How does a binder grip a surface where oily side chains lie among exposed backbone groups and charged residues? It has to cover the former while offering partners to the polar atoms it takes away from water. That is the problem posed by this site on a DUF5348 domain-containing protein from Oscillibacter, and the binder is a nanobody.

Target sequence: MREGILIPDMQSGRADIHFSSDDCYGGLHCGTTMDIWLNEQWVPTRIEMDSRGWFLVGVQIETLWGQRVRIRW

Starting nanobody: DVQLVESGGGLVQAGGSLRVSCAASGRTSSIQFVGWFRQAPGKEREFVAAIIVNVGYLYYADSVKGRFTISRDSAKNTVYLQMNSLKPEDTAVYYCAAMEPGRQSVSPSEDQWPYWGQGTQVTVSS

This is the structural model for those sequences.
Amino acid sequence: MREGILIPDMQSGRADIHFSSDDCYGGLHCGTTMDIWLNEQWVPTRIEMDSRGWFLVGVQIETLWGQRVRIRW
Amino acid sequence: DVQLVESGGGLVQAGGSLRVSCAASGRTSSIQFVGWFRQAPGKEREFVAAIIVNVGYLYYADSVKGRFTISRDSAKNTVYLQMNSLKPEDTAVYYCAAMEPGRQSVSPSEDQWPYWGQGTQVTVSS
Repeated sequence: MREGILIPDMQSGRADIHFSSDDCYGGLHCGTTMDIWLNEQWVPTRIEMDSRGWFLVGVQIETLWGQRVRIRW
Repeated sequence: DVQLVESGGGLVQAGGSLRVSCAASGRTSSIQFVGWFRQAPGKEREFVAAIIVNVGYLYYADSVKGRFTISRDSAKNTVYLQMNSLKPEDTAVYYCAAMEPGRQSVSPSEDQWPYWGQGTQVTVSS
């Protein structure tokens, strides 16, 4: 598992994960699974897109971008 | 409900440096992105740089990468654009823009940014 923050990619319009410096996941696809850090624990989720934009399935968050996530490698 | 005021523009010789500032007021807690755009005479506004204010992640247009640096002073609700190695083609009105949190990706297109300042003139002489 590798930790990062959830960011938008301005060029592609995709969601991405920033790990460090210039190191990013490289553009997320719908259905990509990850954990989000919520309430002092890792919660499994996946990223999807609908007509209103990107979202994480089954979690309650006020702000999408900037969330601490980790992804299987 | 969000006001943006740019400052720090002026006349500078090519190769010089200048820092412009964007002070935000009003409902600033509702702002997640702050960006800089510029508009040269006879041209459309173009994206320059942006910051995700809650995490400090940065975006730059290719034309300014390595020469310009965006930064934020959270205590003052102020975002800066440090412009080094200035060229005559950097001459423009520089506009600050802001965007609330959302589920959509941030865009380099001016149409996607709801809040704007009135701009500050930067003139680079040869």

All structures and binding changes here are computed predictions, not experimental observations. Residues are numbered sequentially along each chain, without an antibody numbering scheme.

At the start, the nanobody's CDR1 loop meets target Pro8 and Trp65, CDR2 lies over target Ile5, Ile7 and His18, and CDR3 reaches from target Met10 to Asp50. Mutations always refer to the binder. Each variant is compared with the working design, initially the starting nanobody, and its mutations are kept only if it ranks higher.

Problem: Is binding to the target preserved in the R103H, V106L variant?

Solution: Yes, predicted binding is essentially preserved, and the working design stays as it is. Binder His103 gives up arginine's salt bridge to target Asp50 but still hydrogen-bonds to the backbone of target Trp54. Binder Leu106 covers target Pro8 and Met10 as valine does. The salt bridge may be dispensable, or its loss may be offset.

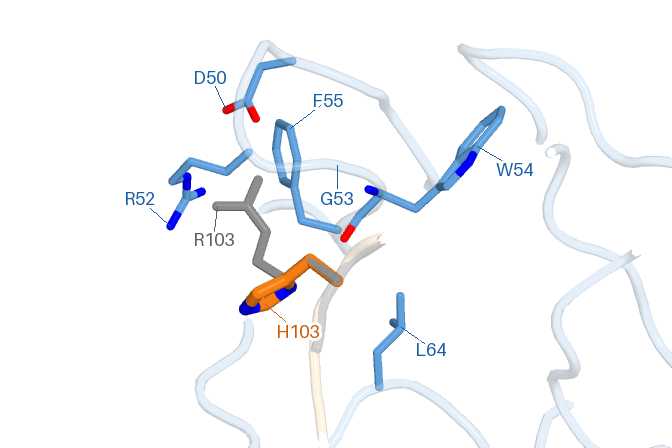
R103H near target Asp50, Arg52 and Trp54, with the old side chain gray, the new one orange and target residues blue. Here and below, any dashes link polar atoms that lie close in one sampled model; the text goes by what most predictions agree on, which may be fewer bonds.

Problem: How does the F33L, Y57R variant bind compared with the working design?

Solution: It is predicted to bind far more weakly. Binder Phe33 rests against target Pro8 and Trp65, whereas the smaller leucine finds no lasting contact. Binder Arg57 keeps tyrosine's partners, target Ile7 and His18, and adds a hydrogen bond to the histidine, which apparently cannot compensate.

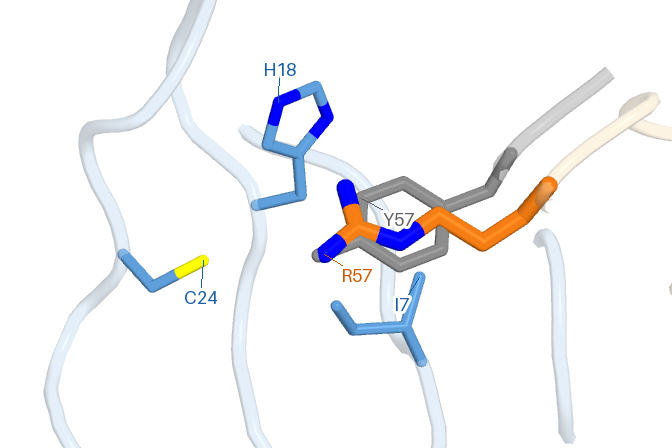
Y57R beside target Ile7, His18 and Cys24.

Problem: How should the Q104R, V106P variant be ranked against the working design?

Solution: Above it in predicted binding, so this becomes the working design. Binder Arg104 keeps the backbone hydrogen bond to target Trp65, adds a bond to the backbone of target Ser51 and leans on target Arg52. Binder Pro106 retains valine's contacts with target Pro8 and Met10, and its ring may stiffen the loop. Either mutation could supply the gain.

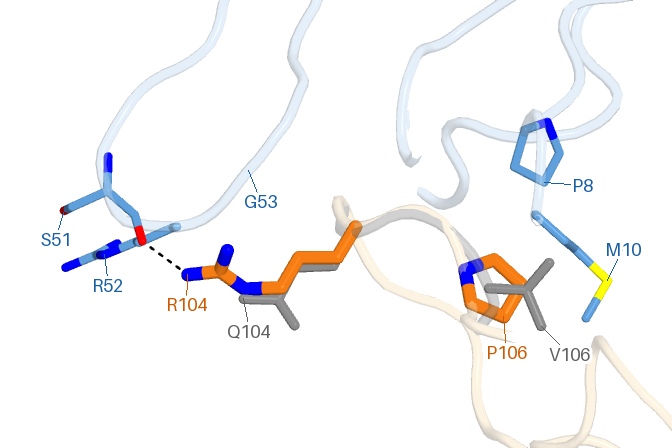
Q104R and V106P with target Pro8, Met10, Ser51 and Arg52.

Problem: What happens to binding when the binder carries P101L and S107T?

Solution: Binding is expected to deteriorate. Binder Leu101 meets target Thr63 just as proline does, and binder Thr107, like serine, only grazes the target around Met10. These contacts do not explain the decline.

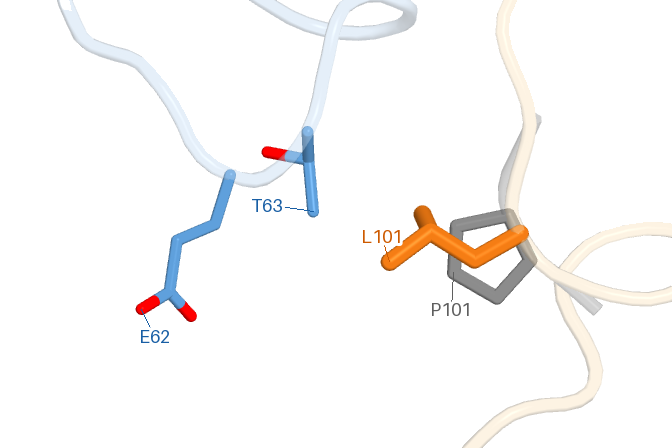
P101L next to target Glu62 and Thr63.

Problem: Would F33I with S105Y hurt how this binder sticks to the target?

Solution: Yes, the pair is predicted to hurt. Binder Ile33 loses target Pro8 and scarcely reaches Trp65. Binder Tyr105 settles against target Met49 and Gly53, abandoning serine's hydrogen bond to the backbone of target Asp9. Binder Gly102 and Arg103 also lose hydrogen bonds, suggesting a disturbed CDR3.

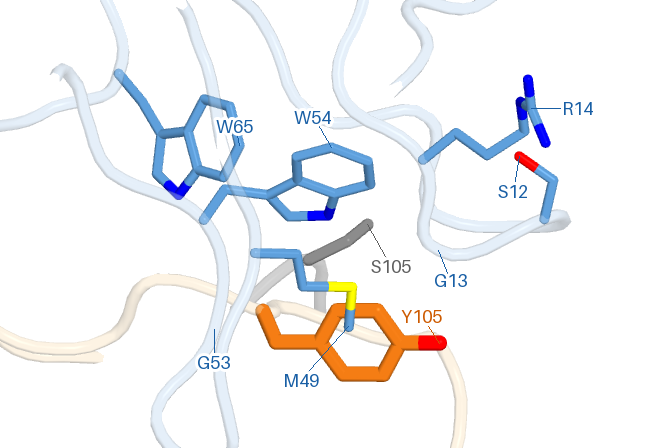
S105Y among target Gly13, Met49, Gly53 and Trp65.

Problem: Is this binder improved by I52L and Y57W?

Solution: It appears not; modelled binding worsens. Binder Leu52 trades isoleucine's contacts with target Ile7 and Pro8 for Trp65. Binder Trp57 keeps target Ile7 and His18 and extends to Cys24. Both positions keep their chemical class, so shape may be the difficulty.

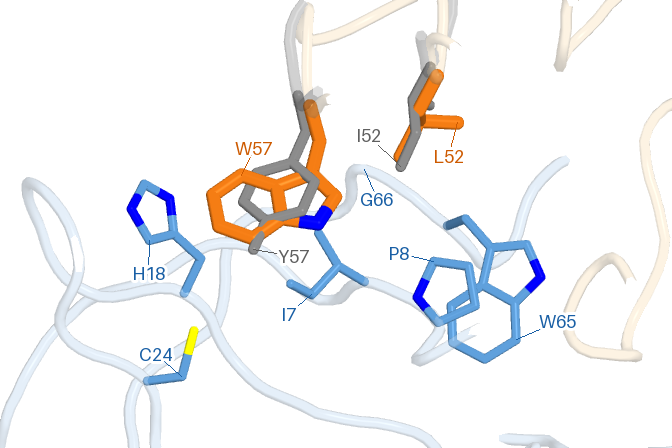
Y57W and I52L with target Ile7, His18, Cys24 and Trp65.

Problem: Does the Y59F, S105R variant preserve binding?

Solution: No, predicted binding is reduced. Binder Phe59 still covers target Pro8 and Met10, but without tyrosine's hydroxyl it cannot hydrogen-bond to the Pro8 backbone. Binder Arg105 bonds to the target backbone at Gly13, where serine uses Asp9. Binder Phe47 and Ile52 also lose nonpolar contacts, so several causes are possible.

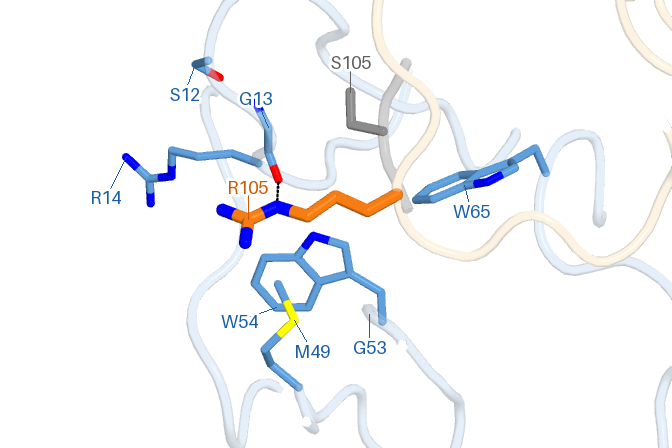
S105R near target Gly13 and Met49.

Problem: Compared with the working design, how does the V55L, R103W variant bind?

Solution: Much more weakly, by prediction. Binder Leu55 stays on target Gly66, but binder Trp103 loses arginine's salt bridge to target Asp50 and its contacts from Arg52 to Phe55, bonding through its backbone to target Trp65 instead. The whole nanobody shifts, perhaps because the rigid indole cannot follow arginine's path.

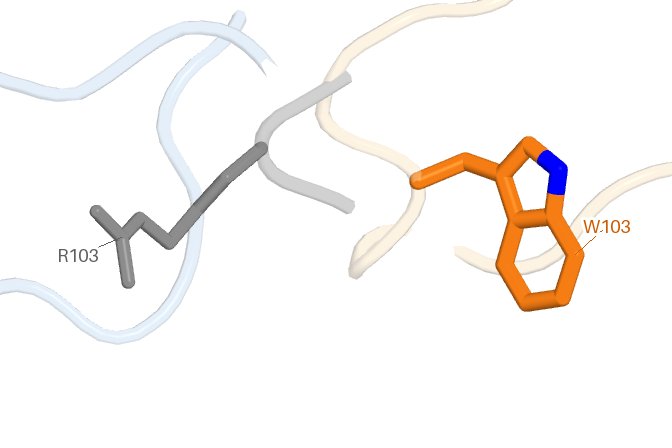
R103W with the old binder laid onto the new pose and no target residue near enough to draw.

Problem: Where does the Q32L, P108V variant rank against the working design?

Solution: Above it in computed binding, and both mutations join the working design. Binder Leu32 exchanges glutamine's hydrogen bond to the target Trp65 backbone for packing against Thr63 and Trp65. Binder Val108 keeps target Met10, adds Gln11 and pairs backbone to backbone with Met10, plausibly using the amide hydrogen that proline lacks. Their contributions cannot be separated.

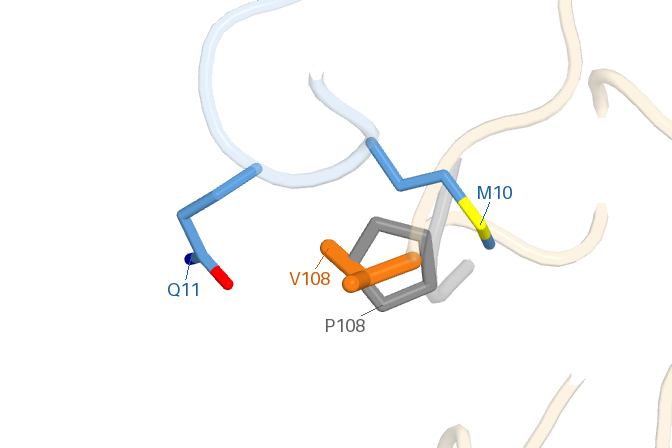
P108V beside target Met10 and Gln11.

Problem: What becomes of binding when the binder carries G102D and P106M?

Solution: It is predicted to deteriorate sharply. Binder Asp102 loses glycine's backbone hydrogen bond to target Thr63 and brushes target Glu62, another negative charge. Binder Met106 keeps proline's partners and adds target Trp65, but binder Arg103 lets go of target Asp50, Arg52 and Gly53. Replacing both a glycine and a proline may reshape the loop.

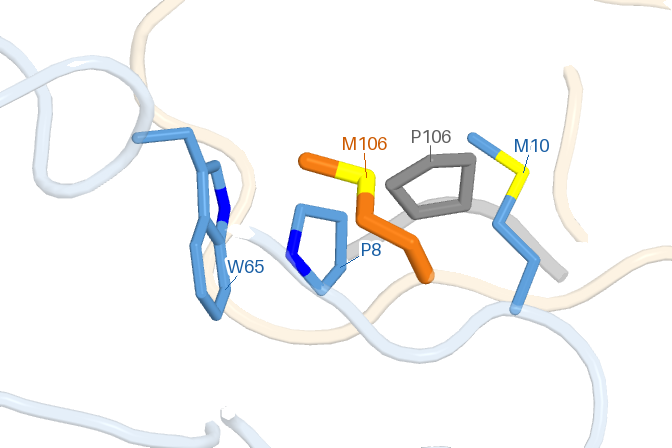
P106M with target Pro8, Met10 and Trp65.

Problem: Would F33M and R103T hurt the binder's hold on the target?

Solution: No, the prediction shows no real effect, and neither is kept. Binder Met33 lies on target Met10 in place of Pro8 and Trp65. Binder Thr103 loses arginine's network around target Asp50 and makes a backbone hydrogen bond to target Trp65. New contacts, such as binder Arg104 against target Arg52, may compensate.

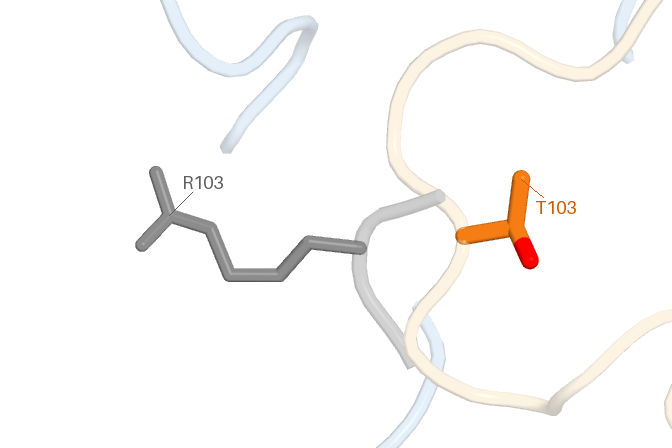
R103T with the old binder overlaid on the new pose and no target residue within drawing range.

Problem: Do Y59L and R103E improve this binder?

Solution: It appears not; predicted binding worsens greatly. Binder Leu59 loses the hydrogen bond to target Pro8 and hardly reaches Met10. Binder Glu103, like threonine before it, makes only a backbone bond to target Trp65. Since the threonine variant holds level, the lost tyrosine or the new negative charge is a likelier cause than the missing salt bridge.

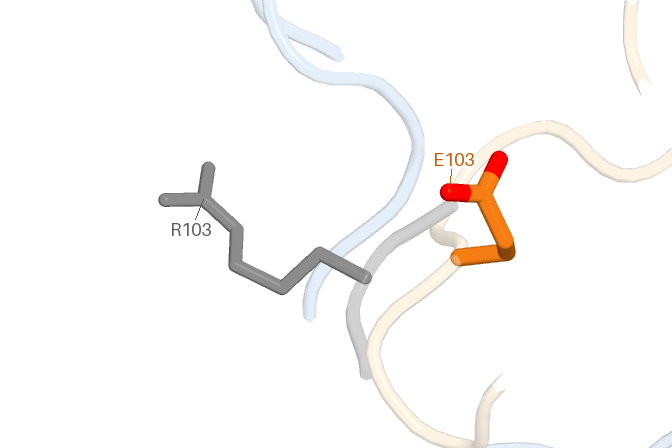
R103E with the old binder placed on the new pose and no target residue close enough to show.

Problem: Is binding preserved in the G102S, S107T variant?

Solution: No, computed binding is reduced. The backbone hydrogen bond at binder position 102 moves from target Thr63 to Trp65, while binder Arg104 loses its own bond to that tryptophan. Binder Thr107 again only skims the target. S107T appears in two weaker variants, but never alone, so its role is uncertain.

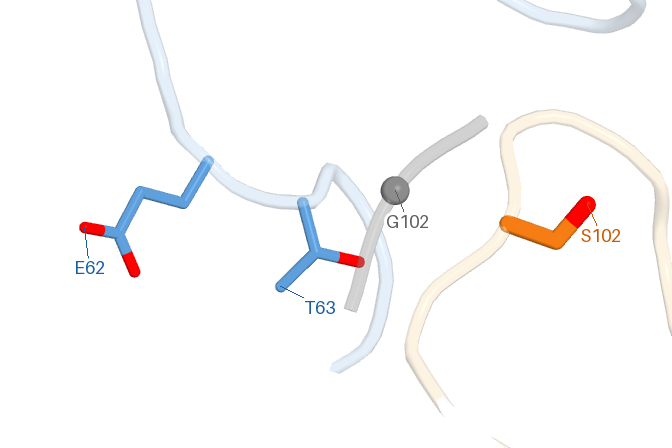
G102S near target Glu62 and Thr63.

Problem: How does the V55M, Y59M variant bind relative to the working design?

Solution: It is expected to bind far more weakly. Binder Met55 matches valine's contacts with target Ile5 and Gly66. Binder Met59 keeps target Met10 but loses the hydrogen bond to the Pro8 backbone. Every replacement of binder Tyr59 so far shares that loss, which suggests the hydroxyl matters.

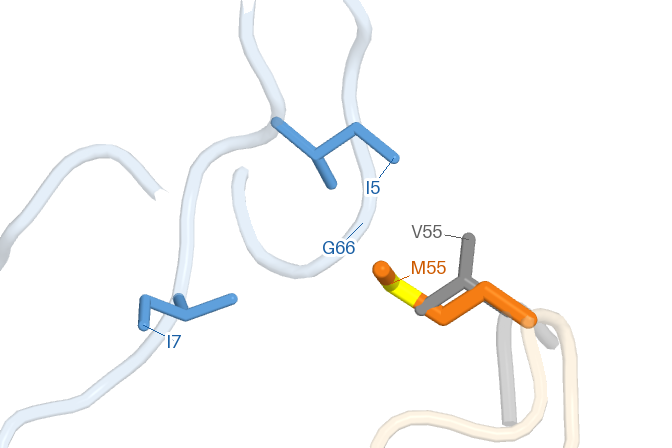
V55M beside target Ile5, Ile7 and Gly66.

Problem: How should the R103H, R104E variant be ranked against the working design?

Solution: Far below it in predicted binding. Binder His103 loses the salt bridge to target Asp50 and takes over its neighbour's backbone bond to target Trp65, while binder Glu104 inherits the pairing with target Trp54. R103H is tolerated in an earlier background, so the charge reversal at 104 is the likelier culprit.

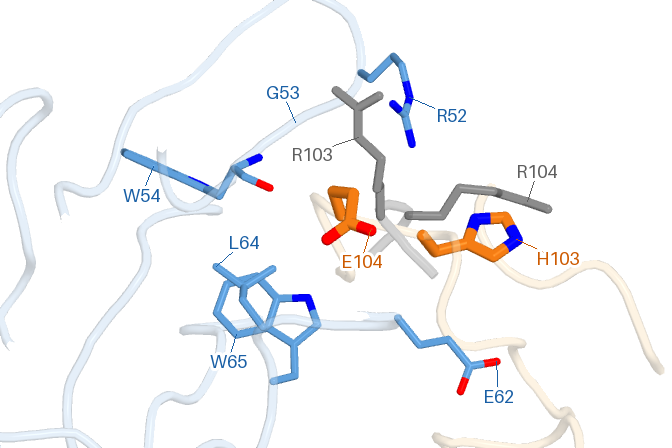
R103H and R104E near target Gly53, Trp54 and Trp65, with the old binder laid onto the new pose.

Problem: What happens to binding with Y57E and P106R?

Solution: Predicted binding deteriorates severely. In the working design, binder Tyr57 covers target Ile5, Ile7 and His18, and binder Pro106 covers target Pro8 and Met10. The variant cannot be placed reliably, so its contacts are unknown, but charges plausibly suit these largely nonpolar patches poorly.

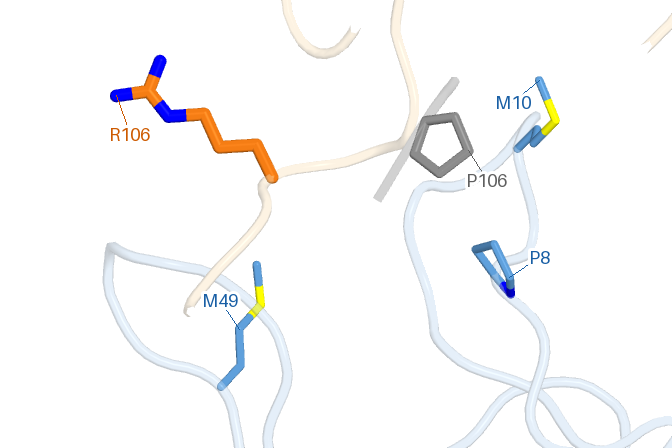
P106R near target Pro8, Met10 and Met49, with the variant laid onto the earlier design's pose.

Problem: Would I52R with S105P hurt how this binder sticks?

Solution: Yes, it is predicted to hurt badly. Binder Ile52 ordinarily touches target Ile7, and binder Ser105 touches target Pro8 and Trp65. No trustworthy arrangement emerges for the variant, leaving a buried charge or a strained loop as conjecture.

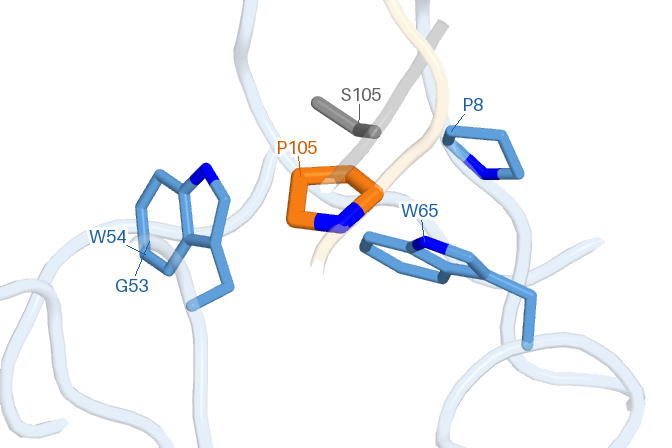
S105P with target Pro8, Gly53, Trp54 and Trp65.

Problem: Is the binder improved by F33D and S107N?

Solution: It appears not; modelled binding is much worse. Binder Asp33 forms no stable contact where phenylalanine meets target Pro8 and Trp65, and neighbouring binder Leu32 loses its packing too. Binder Asn107 remains at the fringe, near target Met10, Ser12 and Gly13. A small carboxylate is probably a poor substitute for the aromatic ring.

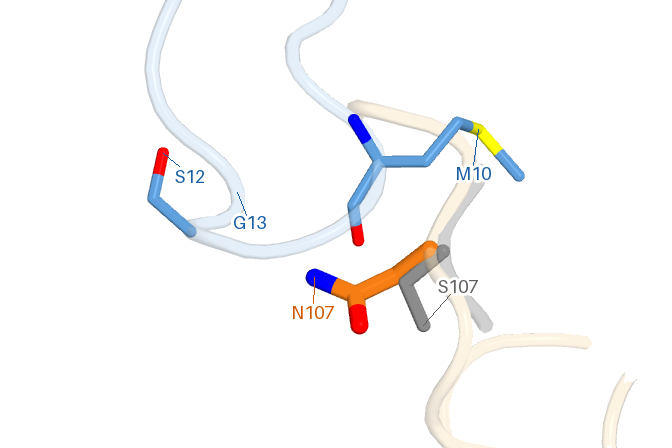
S107N near target Met10, Ser12 and Gly13.

The best design overall carries Q32L, Q104R, V106P and P108V. It is predicted to bind better than the starting nanobody, and its interface is modelled with confidence.

Final sequence: DVQLVESGGGLVQAGGSLRVSCAASGRTSSILFVGWFRQAPGKEREFVAAIIVNVGYLYYADSVKGRFTISRDSAKNTVYLQMNSLKPEDTAVYYCAAMEPGRRSPSVSEDQWPYWGQGTQVTVSS

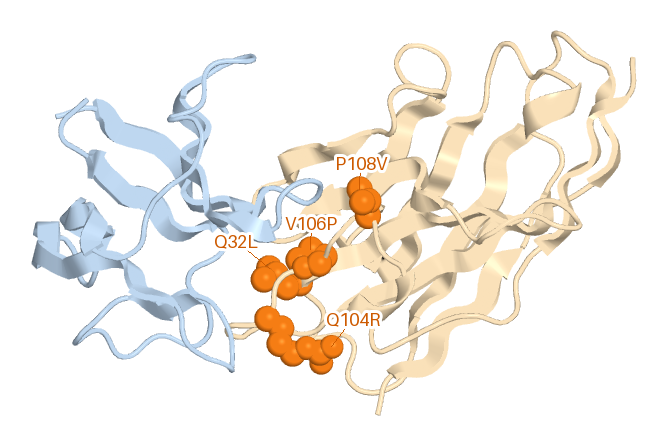
The whole final complex, with the target pale blue, the binder pale orange and side chains that differ from the start as orange spheres.

The predictions favor a binder that covers target Ile7, Pro8, Met10 and Trp65 with well-fitted nonpolar groups while hydrogen-bonding to the nearby target backbone. In the binder's CDR1, that means Leu32 and Phe33, with methionine at 33 tolerated in one pairing. In its CDR2, it means Ile52, Val55, Tyr57 and especially Tyr59, whose hydroxyl reaches the backbone of target Pro8.

In the binder's CDR3, they favor Pro101, small residues at Gly102 and Ser105, Arg104 together with Pro106, and Val108 with its backbone bond to target Met10. Binder Arg103 looks central, yet variants carrying histidine or threonine there can rank level without its salt bridge.

Because the mutations come in pairs, these preferences are inferences. The predictions argue against placing charges on the nonpolar patches, introducing acidic residues at binder positions 102 to 104, putting large aromatic rings at 103 or 105, or choosing side chains at 33 and 59 that cannot reach or bond to the target.